# Binder mutations against a putative pterin-4-alpha-carbinolamine dehydratase

The target is a putative pterin-4-alpha-carbinolamine dehydratase from a Xanthomonadales bacterium.

Target sequence: MTELAKMHCQARQGEADRLPKSETHRWLAELPRWELSADGHSIVRNFKFPDFLTAVAFVNVLAAMAEAENHHPDLELGYGRCSVHFNTHDVGGLSLNDFICASKTDALYAASGADRE

Starting minibinder sequence: NKEEKEFLKGVTAEDVRSAIDLLENILEAAKEMDPNDKFFVRMAEAIAEHIEKQVEQLLAFDNEEAKKRLEKLKKRVEKFKKRLEKARKANQ

Co-folded model of the target and the binder:
Amino acid sequence: MTELAKMHCQARQGEADRLPKSETHRWLAELPRWELSADGHSIVRNFKFPDFLTAVAFVNVLAAMAEAENHHPDLELGYGRCSVHFNTHDVGGLSLNDFICASKTDALYAASGADRE
Amino acid sequence: NKEEKEFLKGVTAEDVRSAIDLLENILEAAKEMDPNDKFFVRMAEAIAEHIEKQVEQLLAFDNEEAKKRLEKLKKRVEKFKKRLEKARKANQ
């Protein structure tokens, strides 16, 4: 379990809580499967599953984590796939919460057994 | 839950099996969480509650093999939830 996966989300707001570009790239280096969005304000990973029902099951478990952290992703769900987007609206970009939740999402996916390329 | 039943009409027995595999694997991983860390206990409780709800939805299928696994998973979740409740009280 990564250092990020052991952390928990905290309330974030304003410029002081927005990650500078250098810190964003530092944290992204620890999450090689996640990509920065074109506008630089979100991180995104696409997850694969054998079917729609299994993807839905994962999304529900992910929702449980998001509620516990009080930090929620945007989701795109389709047959056998889910795209998970994290951003922090209250800071106008990315905060540490986005990377914490991305790391926990990776841990959930690995635990699920669905992370076969 | 009419809308949930309509959603499940296109679901195969193999899809149900895959979903059960995912839930079982996550439950087993959640059991590895530190019971002395109140944050992880709360997260595990939320995960267990969602698994329990999904087991009920999956039981809507009339599949004898899946039913046996789901009833067993239901009991494992209930047992884990009791363990988590004890851990939560001990952390207070």
């Amino acid at each position: 379990m990564t250092e990020l996966a052991k952390m928990h989300c905290q309330a974030r707001q304003g410029e002081a809580d927005r990650l500078p570009k250098s810190e964003t790239h530092r944290w992204l280096a620890e999450l090689p499967r996640w990509e920065l969005s074109a506008d630089g304000h979100s991180i995104v990973r696409n997850f694969k599953f054998p079917d729609f029902l299994t993807a839905v099951a994962f999304v529900n478990v992910l929702a449980a984590m998001a509620e516990a952290e009080n930090h929620h992703p945007d989701l795109e769900l389709g047959y056998g796939r889910c795209s998970v987007h994290f951003n922090t609206h209250d800071v106008g970009g990315l905060s540490l919460n986005d990377f914490i939740c991305a790391s926990k999402t990776d841990a959930l996916y690995a635990a699920s057994g669905a992370d076969r390329e | 839950n009419k809308e949930e039943k309509e959603f499940l009409k296109g679901v195969t027995a193999e899809d149900v099996r895959s979903a059960i595999d995912l839930l079982e694997n996550i439950l087993e991983a959640a059991k590895e969480m530190d019971p002395n860390d109140k944050f992880f206990v709360r997260m595990a409780e939320a995960i267990a509650e969602h698994i329990e709800k999904q087991v009920e939805q999956l039981l809507a299928f009339d599949n004898e093999e899946a039913k046996k696994r789901l009833e067993k998973l239901k009991k494992r979740v209930e047992k884990f939830k009791k363990r988590l409740e004890k851990a939560r009280k001990a952390n207070q």

All structures and mutation effects described here are inferred from computer predictions, and none is measured.

## The middle of the interface

The first mutant combines L22I in the binder's second helix with F39L in its third, and predicted affinity decreases sharply. In the starting design, Leu22 nestles among the target's Phe49, Thr54, Ala57, Phe58 and Ser112, while Phe39 rests against the target's His8. The mutant cannot be placed reliably on the target, and this result alone does not show which mutation is responsible.

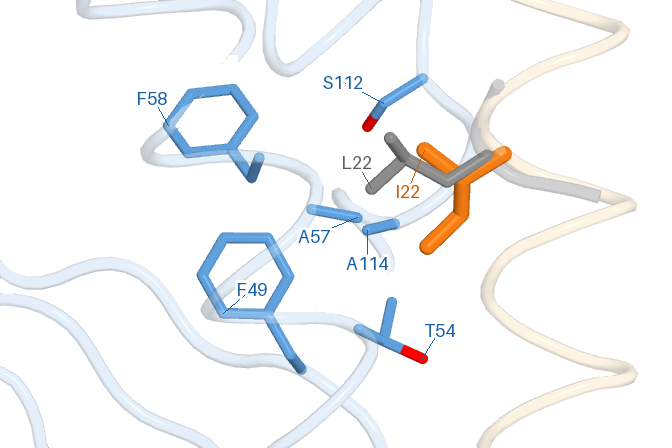
L22I overlaid on the earlier design's pose, with the old side chain in gray, the new one in orange, and target residues Phe49, Thr54, Ala57, Phe58, Ser112 and Ala114 in blue. The close-ups each come from a single predicted structure, whose polar contacts are dashed; the text follows the consensus of the predictions, so the two can differ.

With L22I alone, the modelled interface also deteriorates severely. The binding position is again uncertain, so this mutation is enough to do the damage. Isoleucine is as large and hydrophobic as leucine, but it branches next to the backbone and is less at ease in a helix. The site probably depends on leucine's particular shape.

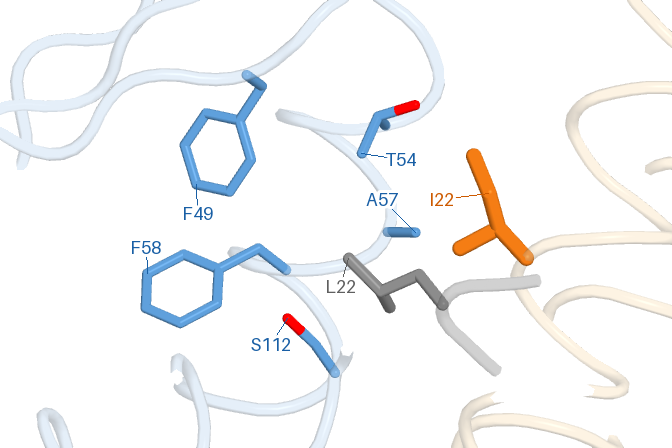
L22I with the target's Phe49, Thr54, Ala57, Phe58 and Ser112.

M43V, in the binder's third helix, brings a large decrease in predicted affinity. Met43 lies against Met65 and Ala68 on a target helix, and with valine no dependable arrangement of the complex emerges. Valine is hydrophobic too, but it is short and branched, and may lack the reach to cover this patch.

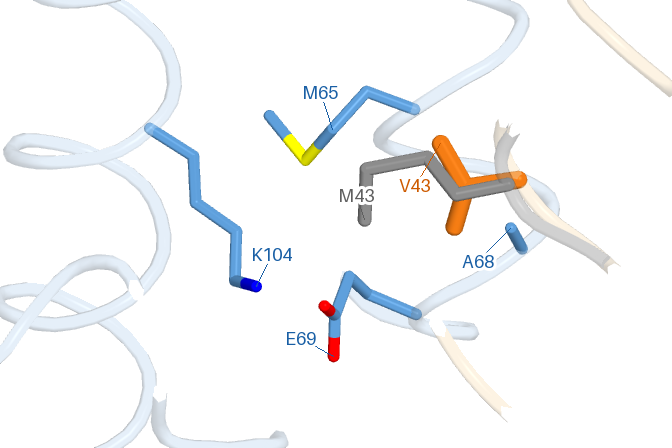
M43V near the target's Met65, Ala68, Glu69 and Lys104.

The next mutant carries M43R, and its modelled interface deteriorates greatly. Its placement is also unreliable. Arginine has the length that valine lacks, but it brings a charge to a nonpolar spot. Together, the two mutants suggest that this position needs a side chain that is both long and hydrophobic.

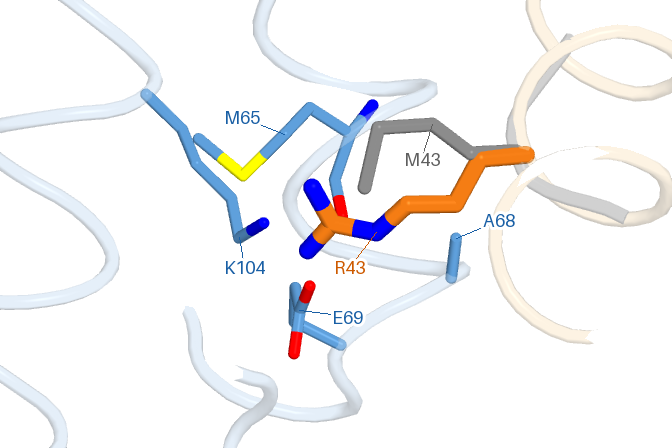
M43R overlaid on the earlier design's pose, beside the target's Met65, Ala68, Glu69 and Lys104.

## The flanks of the second helix

Predicted affinity decreases steeply with D15Y. The binder's Asp15 touches the target's Leu53 and Asp51, which puts two negative charges close together. Tyrosine would remove that apparent repulsion, yet the mutant finds no convincing position on the target. The ring may be hard to accommodate, though there are no trustworthy new contacts to test that idea.

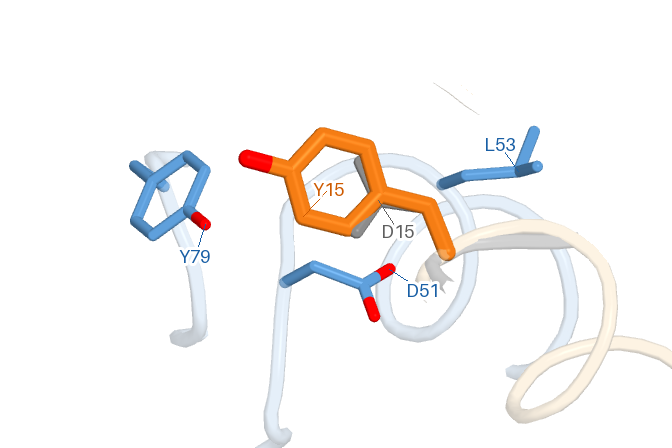
D15Y overlaid on the earlier design's pose, with the target's Asp51, Leu53 and Tyr79.

Pairing F7I with N25H makes the modelled interface deteriorate drastically. Phe7, in the binder's first helix, meets the target's Phe52, and Asn25, in the second, forms a hydrogen bond to the backbone of the target's Ser112. The mutant gives up both an aromatic ring and a compact amide, and its docking becomes uncertain. Either loss could be the cause.

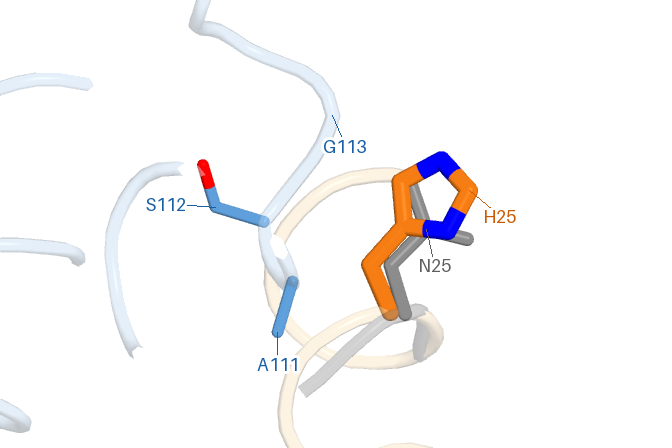
N25H overlaid on the earlier design's pose, next to the target's Ala111, Ser112 and Gly113.

For A19Q, predicted affinity decreases by a wide margin. The binder's Ala19 sits against the target's Leu53, close enough for its backbone to hydrogen bond with the target's Thr54. Glutamine touches both residues, but that bond disappears, and the binder's Asp15 and Leu58 lose contact with Leu53. A new contact between the binder's Phe40 and the target's His8 does not make up for this. The longer side chain seems to disturb a close approach between the helices.

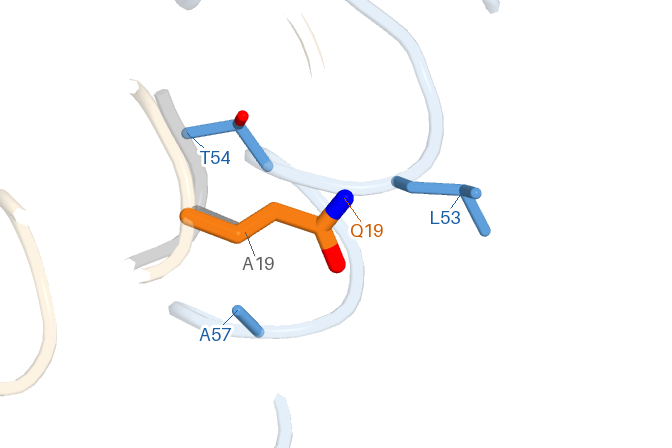
A19Q against the target's Leu53, Thr54 and Ala57.

## The edges near the target's His8 and Asp51

F40D changes a residue near the beginning of the binder's third helix, and the modelled interface improves. Phe40 leans on the target's Met1 and Lys6, whereas aspartate only grazes the target's His8. Elsewhere, the binder's Leu23 comes into contact with the target's Ala57. These changes do not fully explain the gain, although giving up the ring may let the binder settle differently. This mutant becomes the best design so far, and F40D is carried forward.

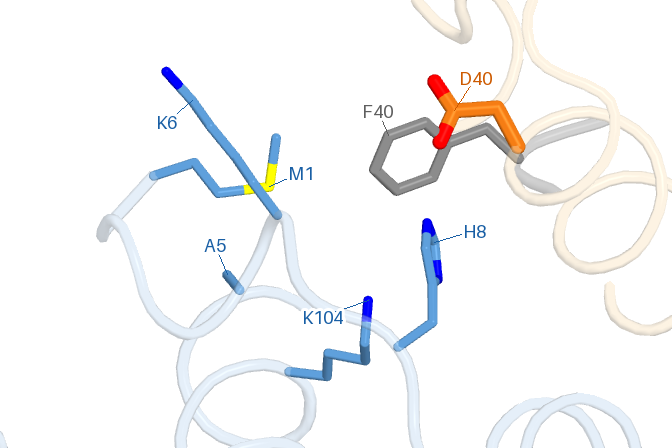
F40D with the target's Met1, Ala5, Lys6, His8 and Lys104.

When D15Y is made in this new background, predicted affinity decreases heavily. The aspartate's contacts with the target's Asp51 and Leu53 again give way to an ill-defined complex. The repeat suggests that the difficulty is local to position 15, since changing the other end of the interface does not relieve it.

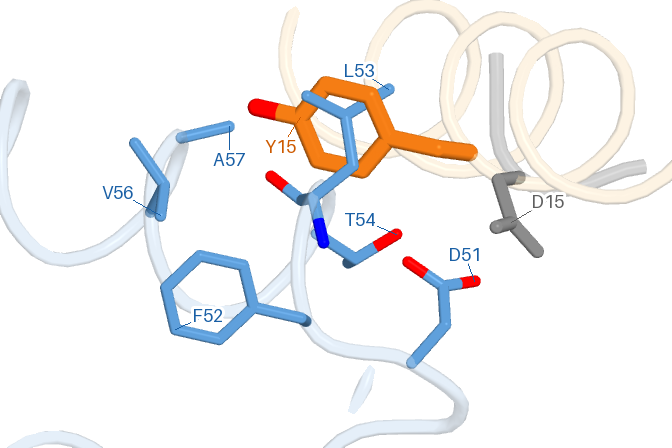
D15Y overlaid on the earlier design's pose, near the target's Asp51, Phe52, Leu53, Thr54, Val56 and Ala57.

D15E and F39G together increase predicted affinity. The binder's Glu15 keeps the aspartate's contacts with the target's Asp51 and Leu53, including the close pairing of like charges. Gly39 hardly reaches the target's His8, where Phe39 used to rest, and the binder's Asp37 and Asp40 now form hydrogen bonds to that histidine. Removing the ring plausibly makes room for them, and carboxylates are good partners for a histidine side chain.

Some contacts are lost: the binder's Leu23, Met43 and Phe61 separate from the target's Ala57, Glu69 and Leu53, respectively. Neither mutation is tested alone, so the credit belongs to the pair. Both join F40D in the best design so far.

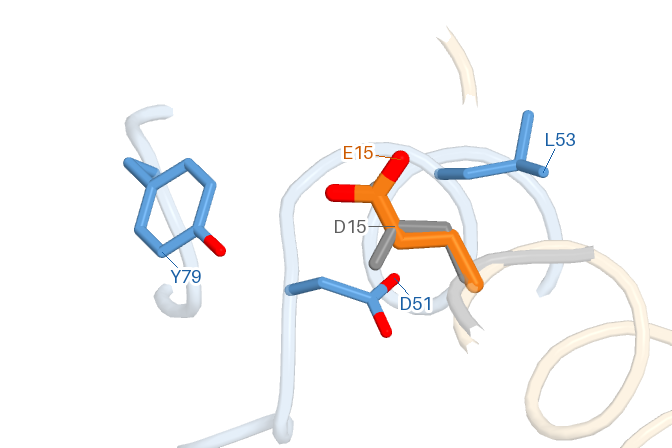
D15E beside the target's Asp51, Leu53 and Tyr79.

With E15H, the modelled interface deteriorates. Histidine still touches the target's Asp51 and Leu53, removes the like-charge pairing, and adds a hydrogen bond to the target's Tyr79. The binder's Phe61 also returns to Leu53. All of this looks favorable, so the contacts do not account for the outcome, and an added hydrogen bond is evidently no guarantee of progress.

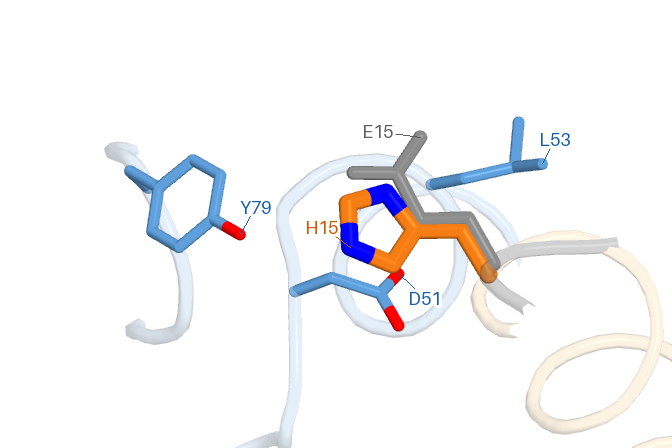
E15H with the target's Asp51, Leu53 and Tyr79.

A decrease in predicted affinity follows D40S. The binder's Asp40 now hydrogen bonds to the target's His8, but serine only brushes it. Serine is polar, yet probably too short to engage the histidine from here. The binder's Phe61 regains its contact with the target's Leu53, without offsetting the loss.

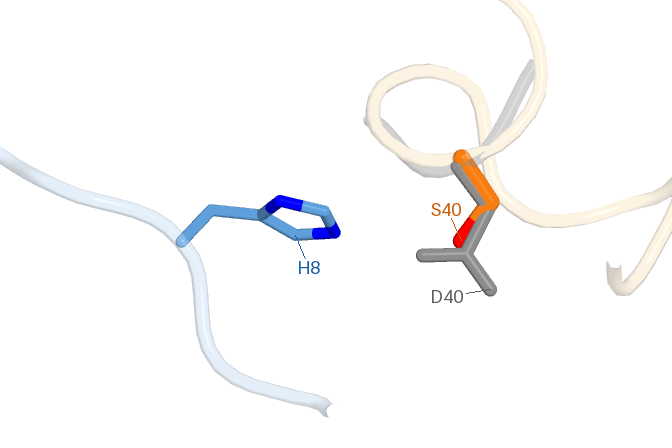
D40S next to the target's His8.

The next mutant carries F7L and E15Q, and the modelled interface deteriorates. In the best design so far, the binder's Phe7 and Glu15 both touch the target's Leu53. Leu7 makes no lasting contact with the target, and Gln15 retains only the contact with the target's Asp51. Although the binder's Phe61 moves against Leu53, poorer coverage of that leucine may explain the result. The effect of neutralizing Glu15 cannot be separated from that of losing Phe7.

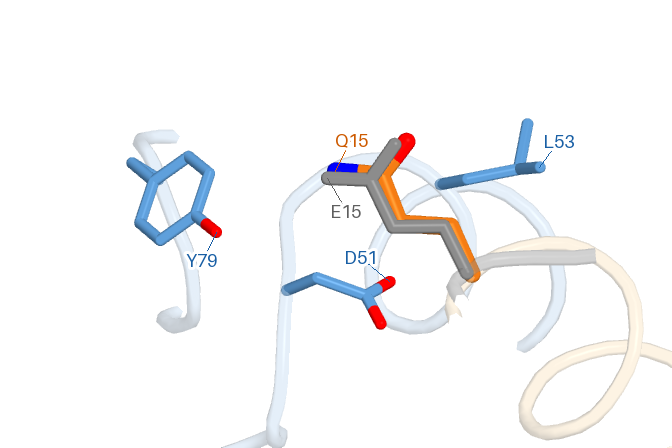
E15Q near the target's Asp51, Leu53 and Tyr79.

E15V produces a large decrease in predicted affinity. Valine touches the target's Asp51 and Leu53 just as glutamate does, so the contacts offer no explanation. Its branching may suit the binder's helix poorly. More broadly, every mutant that removes the negative charge at position 15 falls behind, despite the neighboring acid on the target.

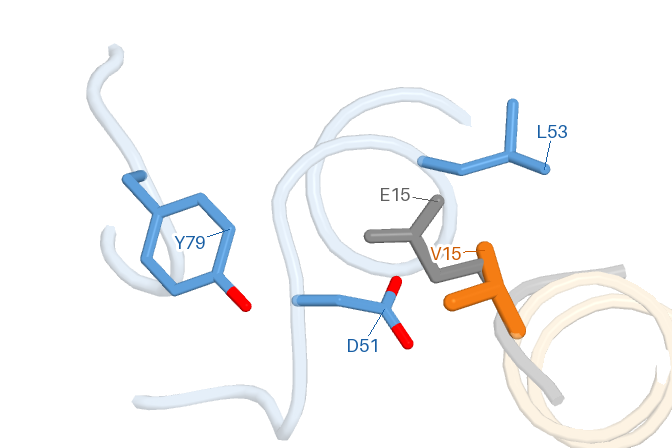
E15V with the target's Asp51, Leu53 and Tyr79.

## Along the target helix from Leu53 to Ala68

The modelled interface deteriorates with A19F. Phenylalanine touches the target's Leu53 and Ala57, but the backbone hydrogen bond to the target's Thr54 is lost, as it was with glutamine. The binder's Ile26 gains contacts with the target's Leu108 and Ala111. Meanwhile, the binder's Glu15 leaves the target's Leu53, its Leu22 leaves the target's Phe49, and its Gln54 stops hydrogen bonding to the backbone of the target's Ala57. Both a polar and an aromatic replacement unsettle this region, which suggests that alanine's small size is what matters.

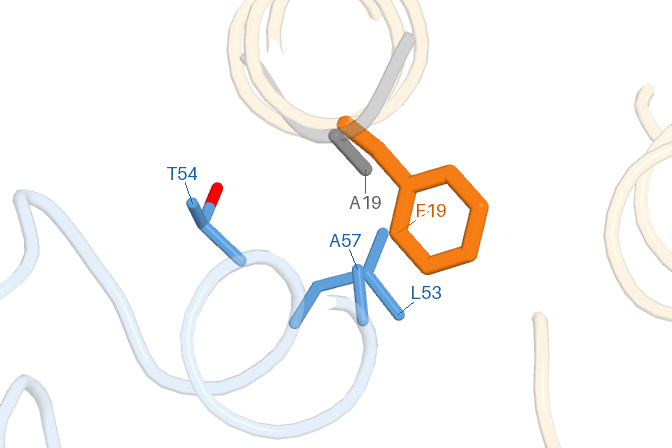
A19F against the target's Leu53, Thr54 and Ala57.

H50S, in the binder's third helix, increases predicted affinity. His50 hydrogen bonds to the backbone of the target's Asn60 and touches the target's Ala64. Serine gives up the Ala64 contact but preserves the bond with a much smaller side chain. Further along, the binder's Asp40 adds a backbone hydrogen bond to the target's His8, so removing the ring may allow a snugger fit along this helix. H50S is kept in the best design so far.

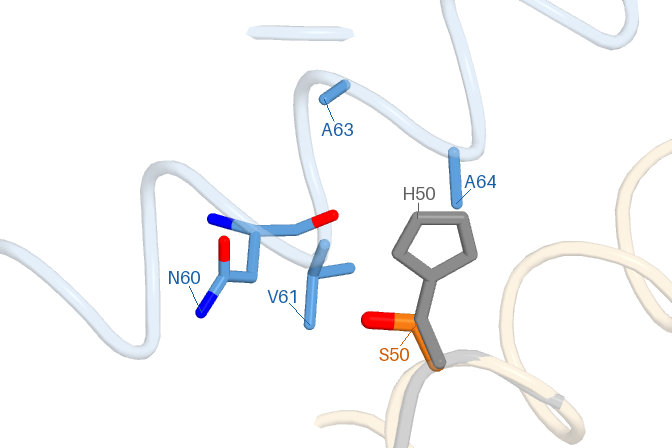
H50S beside the target's Asn60, Val61, Ala63 and Ala64.

## The rim near the target's Ser112 and His8

D21I leaves predicted affinity essentially unchanged. In the binder's second helix, Asp21 only skims the target's Ser112, and isoleucine does the same. At the target's Leu53, the binder's Phe61 gains a contact while its Phe7 loses one. Position 21 appears too peripheral for its chemistry to matter much, and the mutation is not retained.

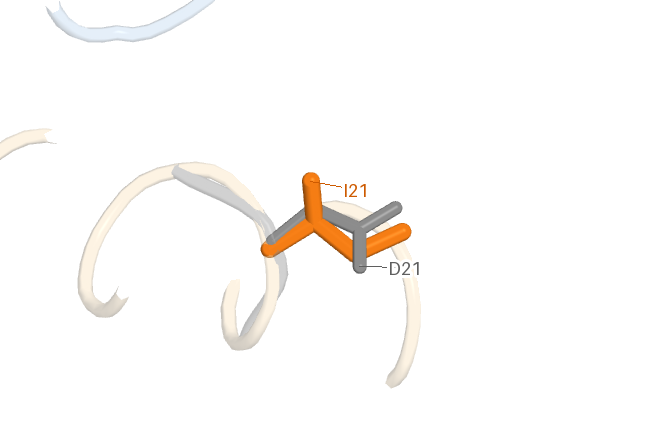
D21I, with no target residue close enough to be drawn.

With D40M and R42V together, the modelled interface holds about steady. The binder's Asp40 hydrogen bonds to the target's His8, whereas Met40 lies against both His8 and the target's Lys6. The binder's Arg42 hydrogen bonds to the backbone of the target's Ala68, which Val42 scarcely reaches. Methionine's packing may compensate for the lost bonds, but the two effects cannot be separated. Neither mutation is carried forward.

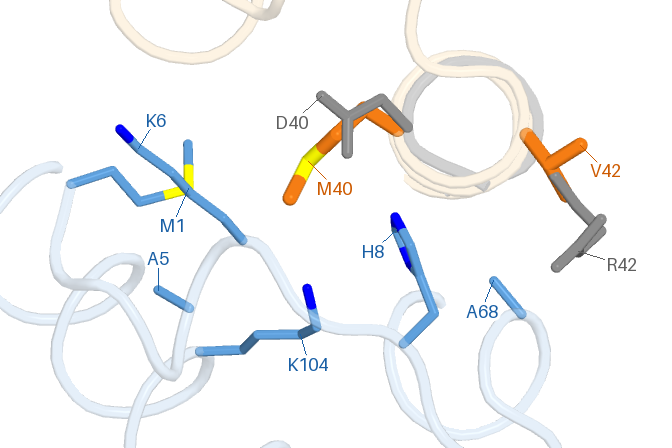
D40M and R42V with the target's Met1, Ala5, Lys6, His8, Ala68 and Lys104.

## The binder on its target

The best design overall carries D15E, F39G, F40D and H50S. Its predicted affinity increases greatly over the starting design, and its interface is modelled with confidence.

Final sequence: NKEEKEFLKGVTAEEVRSAIDLLENILEAAKEMDPNDKGDVRMAEAIAESIEKQVEQLLAFDNEEAKKRLEKLKKRVEKFKKRLEKARKANQ

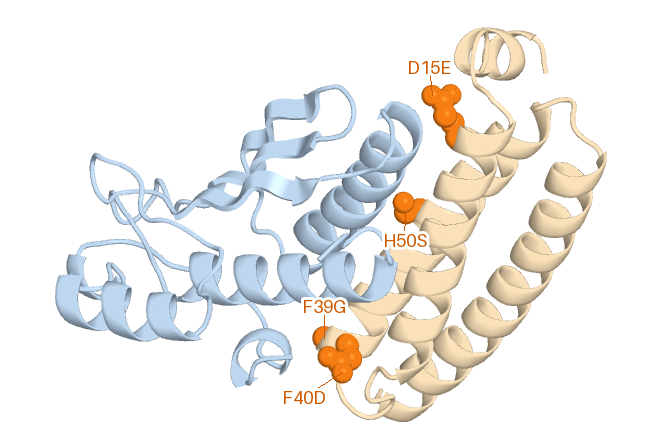
The final complex, with the target in pale blue, the binder in pale orange, and the side chains that differ from the start as orange spheres.

The predictions favor a hydrophobic center with carefully matched shapes. The binder needs leucine at position 22, between the target's Phe49, Phe58 and their neighbors, and a long nonpolar side chain such as methionine at 43, over the target's Met65 and Ala68. The binder's Ile26, Ala46 and Ile47 extend this surface across the target's Val61 and Ala64, though they are never varied.

Where the helices approach closely, the predictions favor small binder residues: alanine at 19 and serine at 50, which maintain hydrogen bonds to the target's Thr54 and Asn60. The binder's Asn25, Arg42 and Gln54 also bond to the target's backbone, but their individual value is untested, as is that of its Phe7 beside the target's Leu53.

At the edges, the predictions favor an acidic residue at binder position 15, even next to the target's Asp51. Around the target's His8, they favor the binder's Asp37 and Asp40 with glycine at 39, although methionine at 40 is tolerated alongside Val42. The choices to avoid are isoleucine at 22, valine or arginine at 43, larger side chains at 19, phenylalanine or serine at 40, and tyrosine, histidine or valine at 15.